# Residue replacements in a nanobody against a 4'-phosphopantetheinyl transferase

The target, 4'-phosphopantetheinyl transferase from Chelatococcus: MPPWPADGEVHVWSATLDEGDWAQAEGILGSDEVAKAAAYRFAHDGARFSRARILRRLVLARYLGCAAGDIAFGETGIRRPCLADREGARVQGLDFNTSRSADMALIAVASGMRVGIDIEVARVMDDIDEIARQHFHVNEWLAIAGERAPAAKQNVFLRCWTRKEALTKAMGVGLHLPLHAFFVGTEPEAAPFRAFFDVDPSGQPGWWLTDLSVPPAYAALASDGVPKRLHLWRMRL

The starting nanobody, numbered sequentially along its chain: DVQLQASGGGSVQAGGSLRLSCVASQNVDSFGQLGWYRQVPGSQRERVALIFGYLILYAGSVEGRFTISRDNAKNSIYLQMNNLKPEDSAVYYCRATGLSEYWGQGTQVTVSS

Computed backbone of the complex, before any changes:
């Protein structure tokens, strides 16, 4: 079992969803998860959904010391699932967040901090300048527009995008906080750093961003406290 | 290989509405961008609407009248076209991007005055 996360410690688990033997663990899924998987038009898409939900349950079970099938989930905010008790009330003490892109999946786990995580595998993109101009902070879109090489432009865009996604997921605010209302920096950062808000949101503990090395993808972690220690593990089935 | 199947075109009088559909052969949330483009004979294809994540761009000529959306479970994207004008007449193509770009076969929209 991994140790419970210490104060200021964040645990990040990664997995490759198209690899491994997932069939033996399908029985741990709840009926709603089975129904959502079955709603996909193509079996391949349903399989990746199921495997991401299996992964979430297996990782969290290691911390909770219970059967993975017995874990209950609820929602706290937009795009922010949480742990729930059998009565549906939010369980305190451990926070998590997940993200997947292509066959890659990440799960962040922390105690005493809210976390958000995002991963994005690079793909063909057009209209990057226009997307950034309309939706990103002015200093972000100016940096993106200033990159003349298409690959470099996309690198800056996806760095900003993953940071913004991780942050809004940690906050649980969805579209209520426009992406242009805060700045997540444009350069790679080796250490955790603070996001800057044009207008401070209420309940402000300070929001921190950490770049994650999960090649070839872009990935970021957001937290409402400084992550003093980061552990990165691979889940293999 | 990825396949996109567009449908829903047709003829309508000005002021009318149409809904275009595009079904992908794989999960639409696995693509980088999803969009609708249109082409009038003798012209280049132009972007009508584009989704990246939940971020959306519209061509200025359709903003307020057209709505792009998606249904990840059905691997589909849609274009709801309201208050159609004769200048909206074109072949409409859906597009998705991943490691490369993929195009649907076009569906004709004809708006009579």
């Amino acid at each position: 079992m991994p140790p419970w996360p210490a104060d200021g410690e964040v645990h990040v688990w990664s997995a490759t969803l198209d690899e491994g033997d997932w069939a033996q663990a399908e029985g741990i899924l709840g009926s709603d998860e089975v129904a959502k998987a079955a709603a996909y038009r193509f079996a391949h898409d349903g399989a990746r959904f199921s495997r991401a939900r299996i992964l979430r349950r297996l990782v969290l079970a290691r911390y909770l010391g219970c059967a993975a099938g017995d874990i209950a989930f609820g929602e706290t905010g937009i795009r922010r699932p949480c742990l729930a008790d059998r009565e549906g009330a939010r369980v305190q003490g451990l926070d998590f967040n997940t993200s997947r892109s292509a066959d890659m999946a990440l799960i962040a786990v922390a105690s005493g901090m809210r976390v958000g995580i995002d991963i994005e595998v690079a793909r063909v993109m057009d209209d990057i300048d226009e997307i950034a101009r309309q939706h990103f902070h002015v200093n972000e879109w100016l940096a993106i527009a200033g990159e003349r090489a298409p690959a470099a432009k996309q690198n800056v865009f996806l760095r900003c995008w993953t940071r913004k996604e991780a942050l809004t997921k940690a906050m649980g605010v969805g579209l209520h906080l426009p992406l242009h209302a805060f700045f997540v920096g444009t350069e790679p950062e080796a250490a955790p750093f603070r996001a800057f808000f044009d207008v401070d949101p209420s309940g402000q503990p300070g929001w921190w961003l950490t770049d994650l090395s999960v090649p070839p993808a872009y990935a970021a972690l957001a937290s409402d406290g400084v992550p003093k220690r980061l552990h990165l593990w691979r889940m293999r089935l | 290989d990825v396949q996109l199947q567009a449908s829903g075109g047709g003829s309508v009088q000005a002021g009318g509405s149409l809904r275009l559909s595009c079904v992908a052969s794989q999960n639409v949330d696995s693509f980088g961008q999803l969009g609708w483009y249109r082409q009038v004979p003798g012209s280049q294809r132009e972007r009508v609407a584009l989704i990246f994540g939940y971020l959306i761009l519209y061509a200025g000529s359709v903003e307020g009248r057209f709505t792009i959306s998606r249904d990840n479970a059905k691997n589909s994207i849609y274009l709801q076209m309201n208050n159609l004008k004769p200048e909206d007449s074109a072949v409409y193509y859906c597009r998705a991007t991943g490691l490369s770009e993929y195009w649907g076969q076009g569906t004709q929209v004809t708006v009579s005055s």

All structures and binding effects described here came from a prediction model, not from experiments.

## 1. S30T

The CDR1 replacement S30T was predicted to be neutral, leaving the starting design as the incumbent. Serine and threonine both made a backbone hydrogen bond to the target's Arg123, an interaction that need not depend on the side chain.

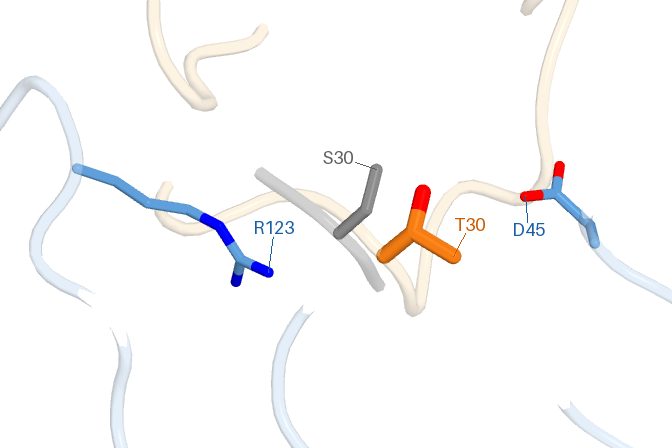
S30T near Asp45 and Arg123, with the old side chain gray, the new one orange and target residues blue. The close-ups each come from a single predicted structure, whose polar contacts are dashed; the text counts only contacts that most of the models share.

## 2. F52L

In CDR2, F52L was predicted to be severely harmful and was discarded. Phe52 had rested against the target's Met125, Phe157 and Trp161. Leucine kept the first two and reached Ile131 but lost Trp161, suggesting that this hydrophobic patch needed a broad aromatic ring.

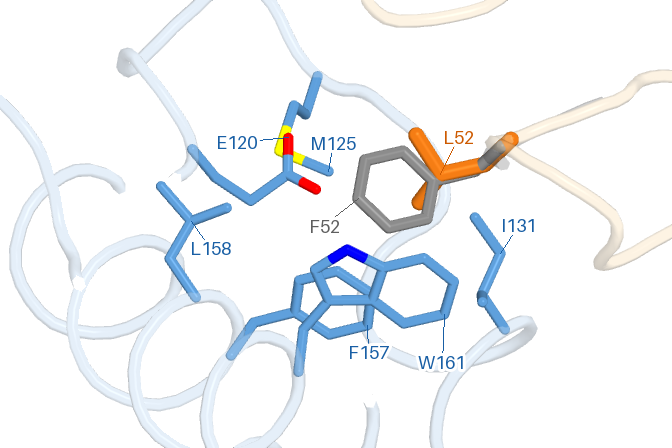
F52L among target residues including Met125, Ile131, Phe157 and Trp161.

## 3. R95L

The prediction for R95L, in CDR3, was strongly deleterious, so the incumbent stayed. Arg95 had formed a salt bridge with the target's Asp126, which leucine only grazed. The binder's Tyr37 gained a hydrogen bond to that aspartate, apparently a poor substitute for the charge pair.

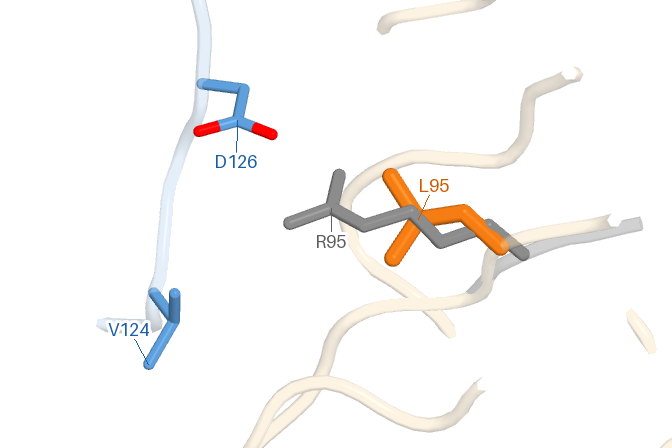
R95L beside the target's Val124 and Asp126.

## 4. L99F

L99F, also in CDR3, was predicted to be beneficial, and this variant became the incumbent. Leu99 had hardly reached the target's Val124, whereas phenylalanine settled against the target's Val121. The larger ring probably buried nonpolar surface that leucine had left unused.

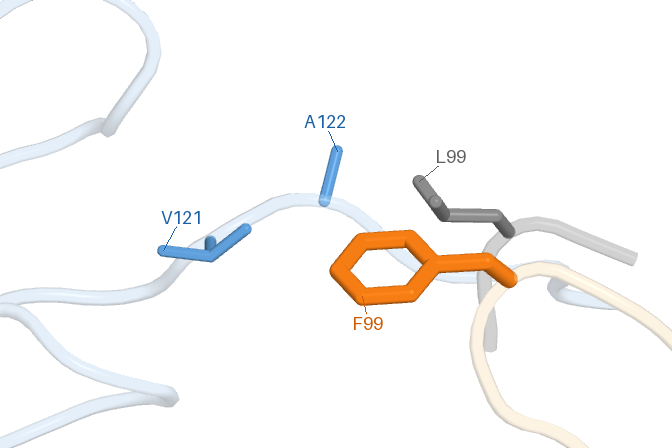
L99F with the target's Val121 and Ala122.

## 5. L50Y

The CDR2 replacement L50Y was predicted to be very harmful and was dropped. Tyrosine preserved leucine's contact with the target's Ile131, while also touching Asp127 and hydrogen bonding to its backbone. These added contacts did not explain the result, though the ring may have been too bulky.

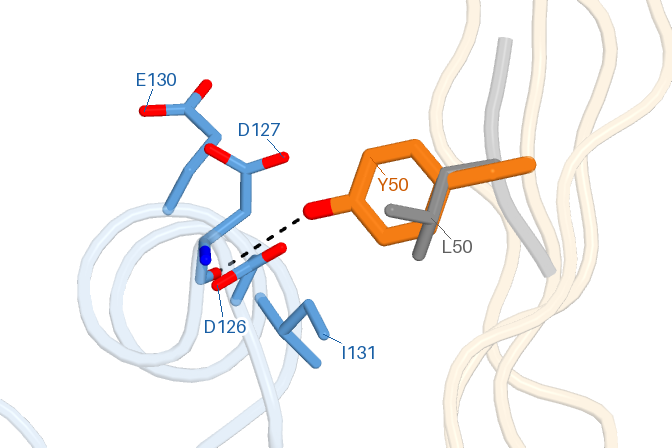
L50Y near the target's Asp126, Asp127, Glu130 and Ile131.

## 6. G32F

G32F in CDR1 was predicted to be harmless but no improvement, and the incumbent stood. Glycine had only skimmed the target's Arg123; phenylalanine lay against it and against the target's Glu120, Met125 and Leu158. There was evidently room for a ring, yet filling that room brought no computed advantage.

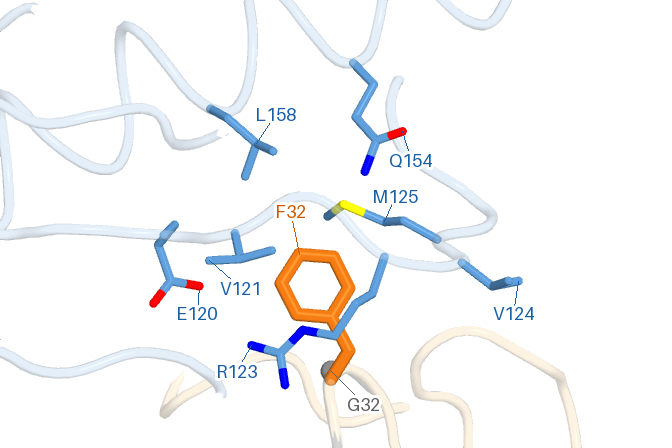
G32F among target residues including Glu120, Arg123, Met125 and Leu158.

## 7. L55T

Predicted to be strongly deleterious, the CDR2 replacement L55T was rejected. Leu55 had nestled among the target's Ile131, His135, Trp161 and Leu179. The variant could not be placed reliably on the target, so its contacts were unknown. Shorter, more polar threonine plausibly failed to fill this largely hydrophobic pocket.

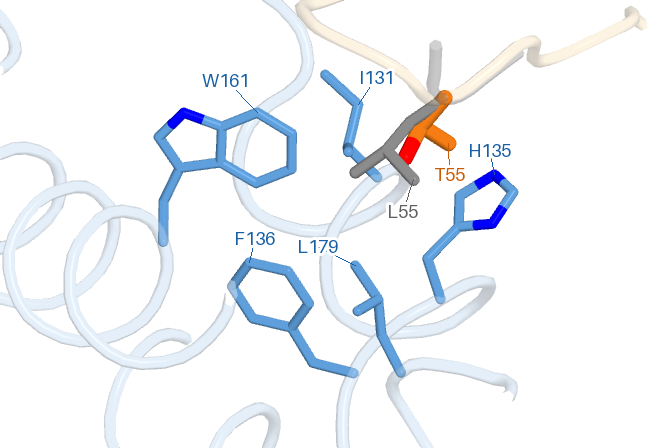
L55T laid onto the incumbent's pose, with the target's Ile131, His135, Phe136, Trp161 and Leu179.

## 8. T97Y

In CDR3, T97Y was predicted to be harmful and was not kept. Thr97 had touched the target's Val124 and hydrogen bonded to its backbone. Tyrosine spread across Val124, Met125 and Asp126 but gave up that bond, probably because its hydroxyl sat much farther from the main chain.

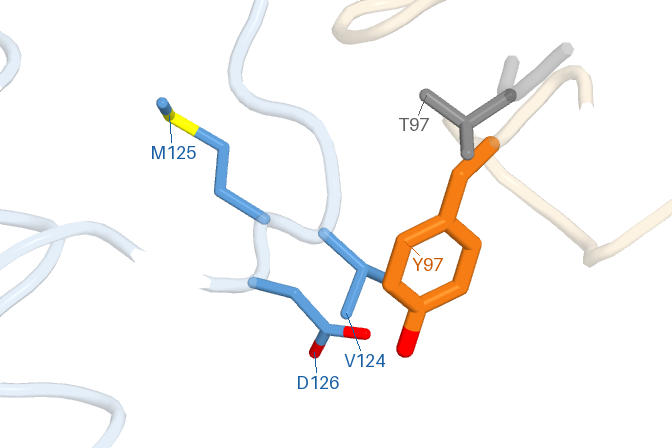
T97Y along the target's Val124, Met125 and Asp126.

## 9. R95G

R95G was predicted to be severely deleterious, and arginine stayed. Glycine lost the salt bridge to the target's Asp126 and made no lasting contact. Hydrogen bonds from the binder's Ser30 to target Arg123, and from its Thr97 and Gly98 to target Val124, also vanished. The added flexibility may have loosened the surrounding interface.

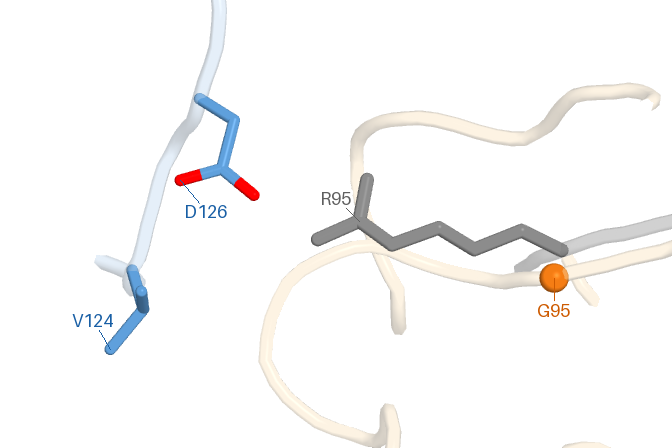
R95G near the target's Val124 and Asp126.

## 10. G53R

The CDR2 replacement G53R was predicted to be helpful and joined L99F in the incumbent. Where glycine had scarcely met the target's Trp161, arginine leaned on it and formed a salt bridge with the target's Glu120. Nearby, binder Tyr54 gained contact with target Leu179, and the backbone of binder Ile56 bonded to target Gln134. Together, these gains apparently outweighed the closeness of the target's positively charged Arg123.

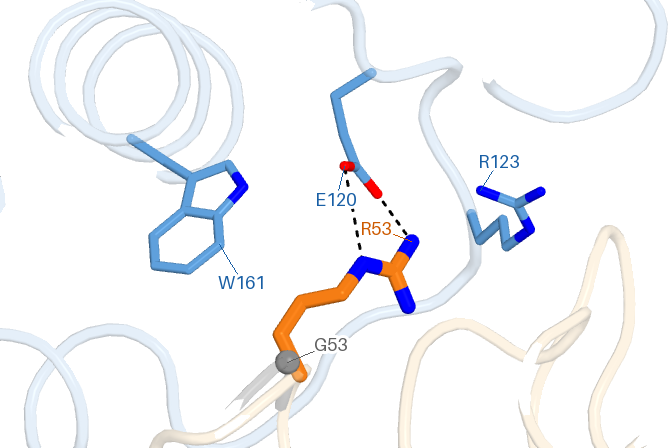
G53R with the target's Glu120, Arg123 and Trp161.

## 11. G98D

For G98D in CDR3, the predicted effect was neutral, so glycine was retained. Both residues made the same backbone-to-backbone hydrogen bond with the target's Val124, and the carboxylate found no partner. The binder's newly gained Tyr54 and Ile56 contacts disappeared without evident cost.

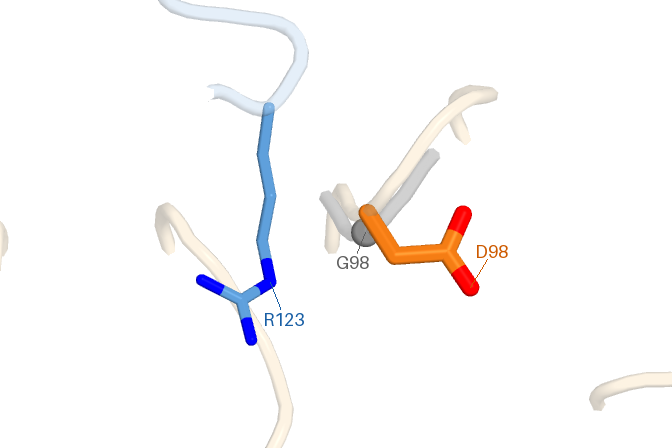
G98D beside the target's Arg123.

## 12. R53W

R53W was predicted to be very harmful, leaving the incumbent unchanged. Tryptophan touched the target's Glu120, Met125 and Trp161 but could not reproduce arginine's salt bridge. The binder's Phe52 also lost contact with Trp161, so both the missing charge and disturbance of a neighbor may have contributed.

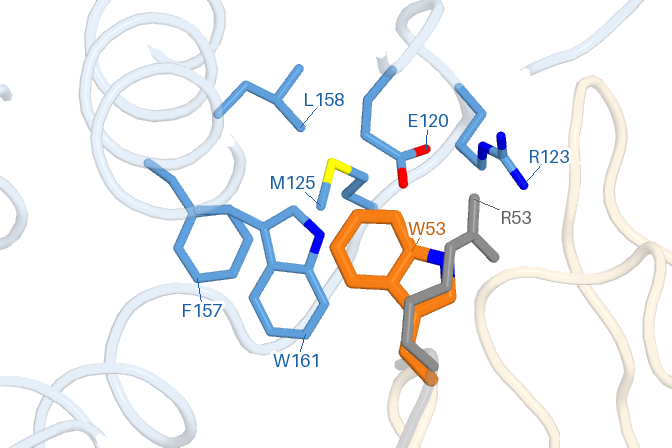
R53W among target residues including Glu120, Met125 and Trp161.

## 13. F52M

A strongly deleterious effect was predicted for F52M, which was set aside. Methionine retained phenylalanine's contacts with the target's Met125 and Phe157 but, like leucine, missed Trp161. A new salt bridge from binder Arg53 to target Glu165 did not compensate. Hydrophobicity alone again seemed insufficient here.

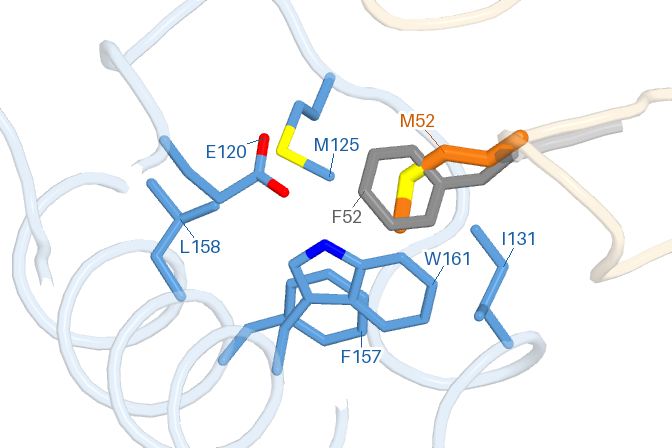
F52M among target residues including Met125, Phe157 and Trp161.

## 14. R95Y

R95Y was predicted to be severely harmful and was discarded. Tyrosine merely brushed the target's Asp126, and the binder's Tyr37 again supplied a hydrogen bond in place of the salt bridge. Aliphatic, tiny and aromatic replacements had all fared badly, pointing to arginine's charge as the likely requirement.

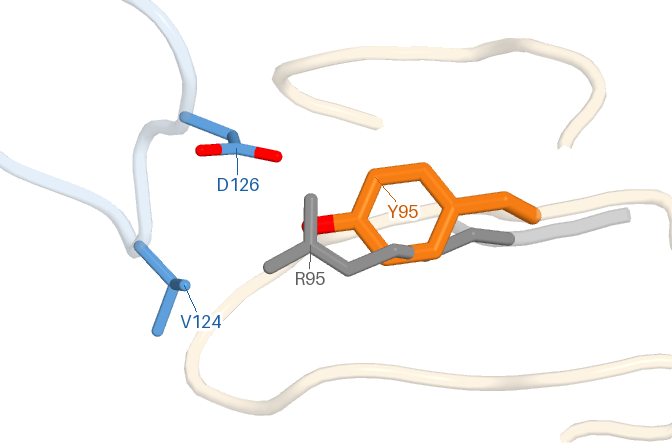
R95Y next to the target's Val124 and Asp126.

## 15. L57H

In CDR2, L57H was predicted to be deleterious, and leucine remained. Histidine kept leucine's contact with the target's Glu130 and added a hydrogen bond to Gln134. Binder Tyr54 lost contact with target Leu179, but that had been tolerated with G98D, so the contacts offered no clear explanation.

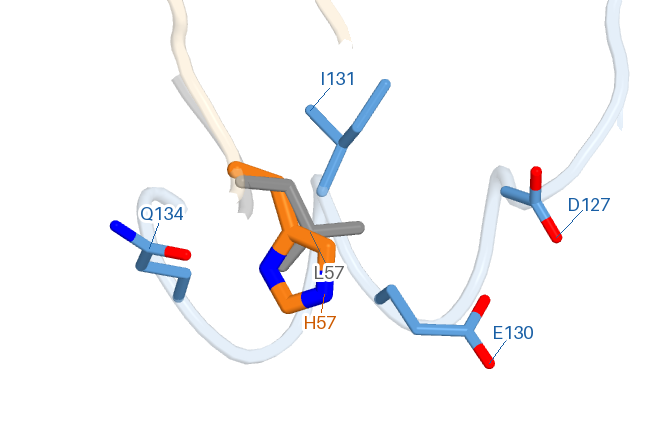
L57H near the target's Asp127, Glu130, Ile131 and Gln134.

## The final design and the target's preferences

The best design overall carried L99F/G53R, a combination predicted to be strongly beneficial relative to the start: DVQLQASGGGSVQAGGSLRLSCVASQNVDSFGQLGWYRQVPGSQRERVALIFRYLILYAGSVEGRFTISRDNAKNSIYLQMNNLKPEDSAVYYCRATGFSEYWGQGTQVTVSS

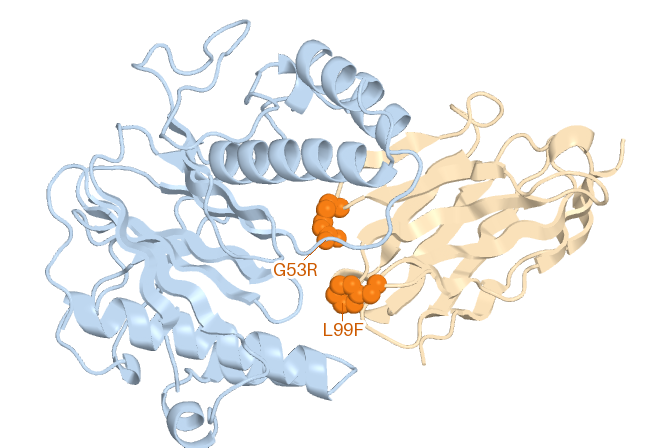
The final complex, with the target pale blue, the binder pale orange and the L99F/G53R side chains as orange spheres.

The predictions favored a hydrophobic CDR2 core around the target's Trp161, with aromatic Phe52 and aliphatic Leu55 alongside Tyr54, which was never varied. They also favored two binder arginines facing target acids, Arg53 at Glu120 and Arg95 at Asp126. In CDR3, they preferred the short, hydrogen-bonding Thr97 at the target's Val124 and the ring of Phe99 at its Val121. Binder positions 30, 32 and 98 tolerated the replacements tried without benefit.

The same predictions argued against removing either arginine's charge, losing the ring at 52, placing a small polar residue at 55, or putting polar rings at 50, 57 or 97. Extra contacts alone were a poor guide to predicted binding; side chains whose shape and charge matched their patch of the target appeared to matter more.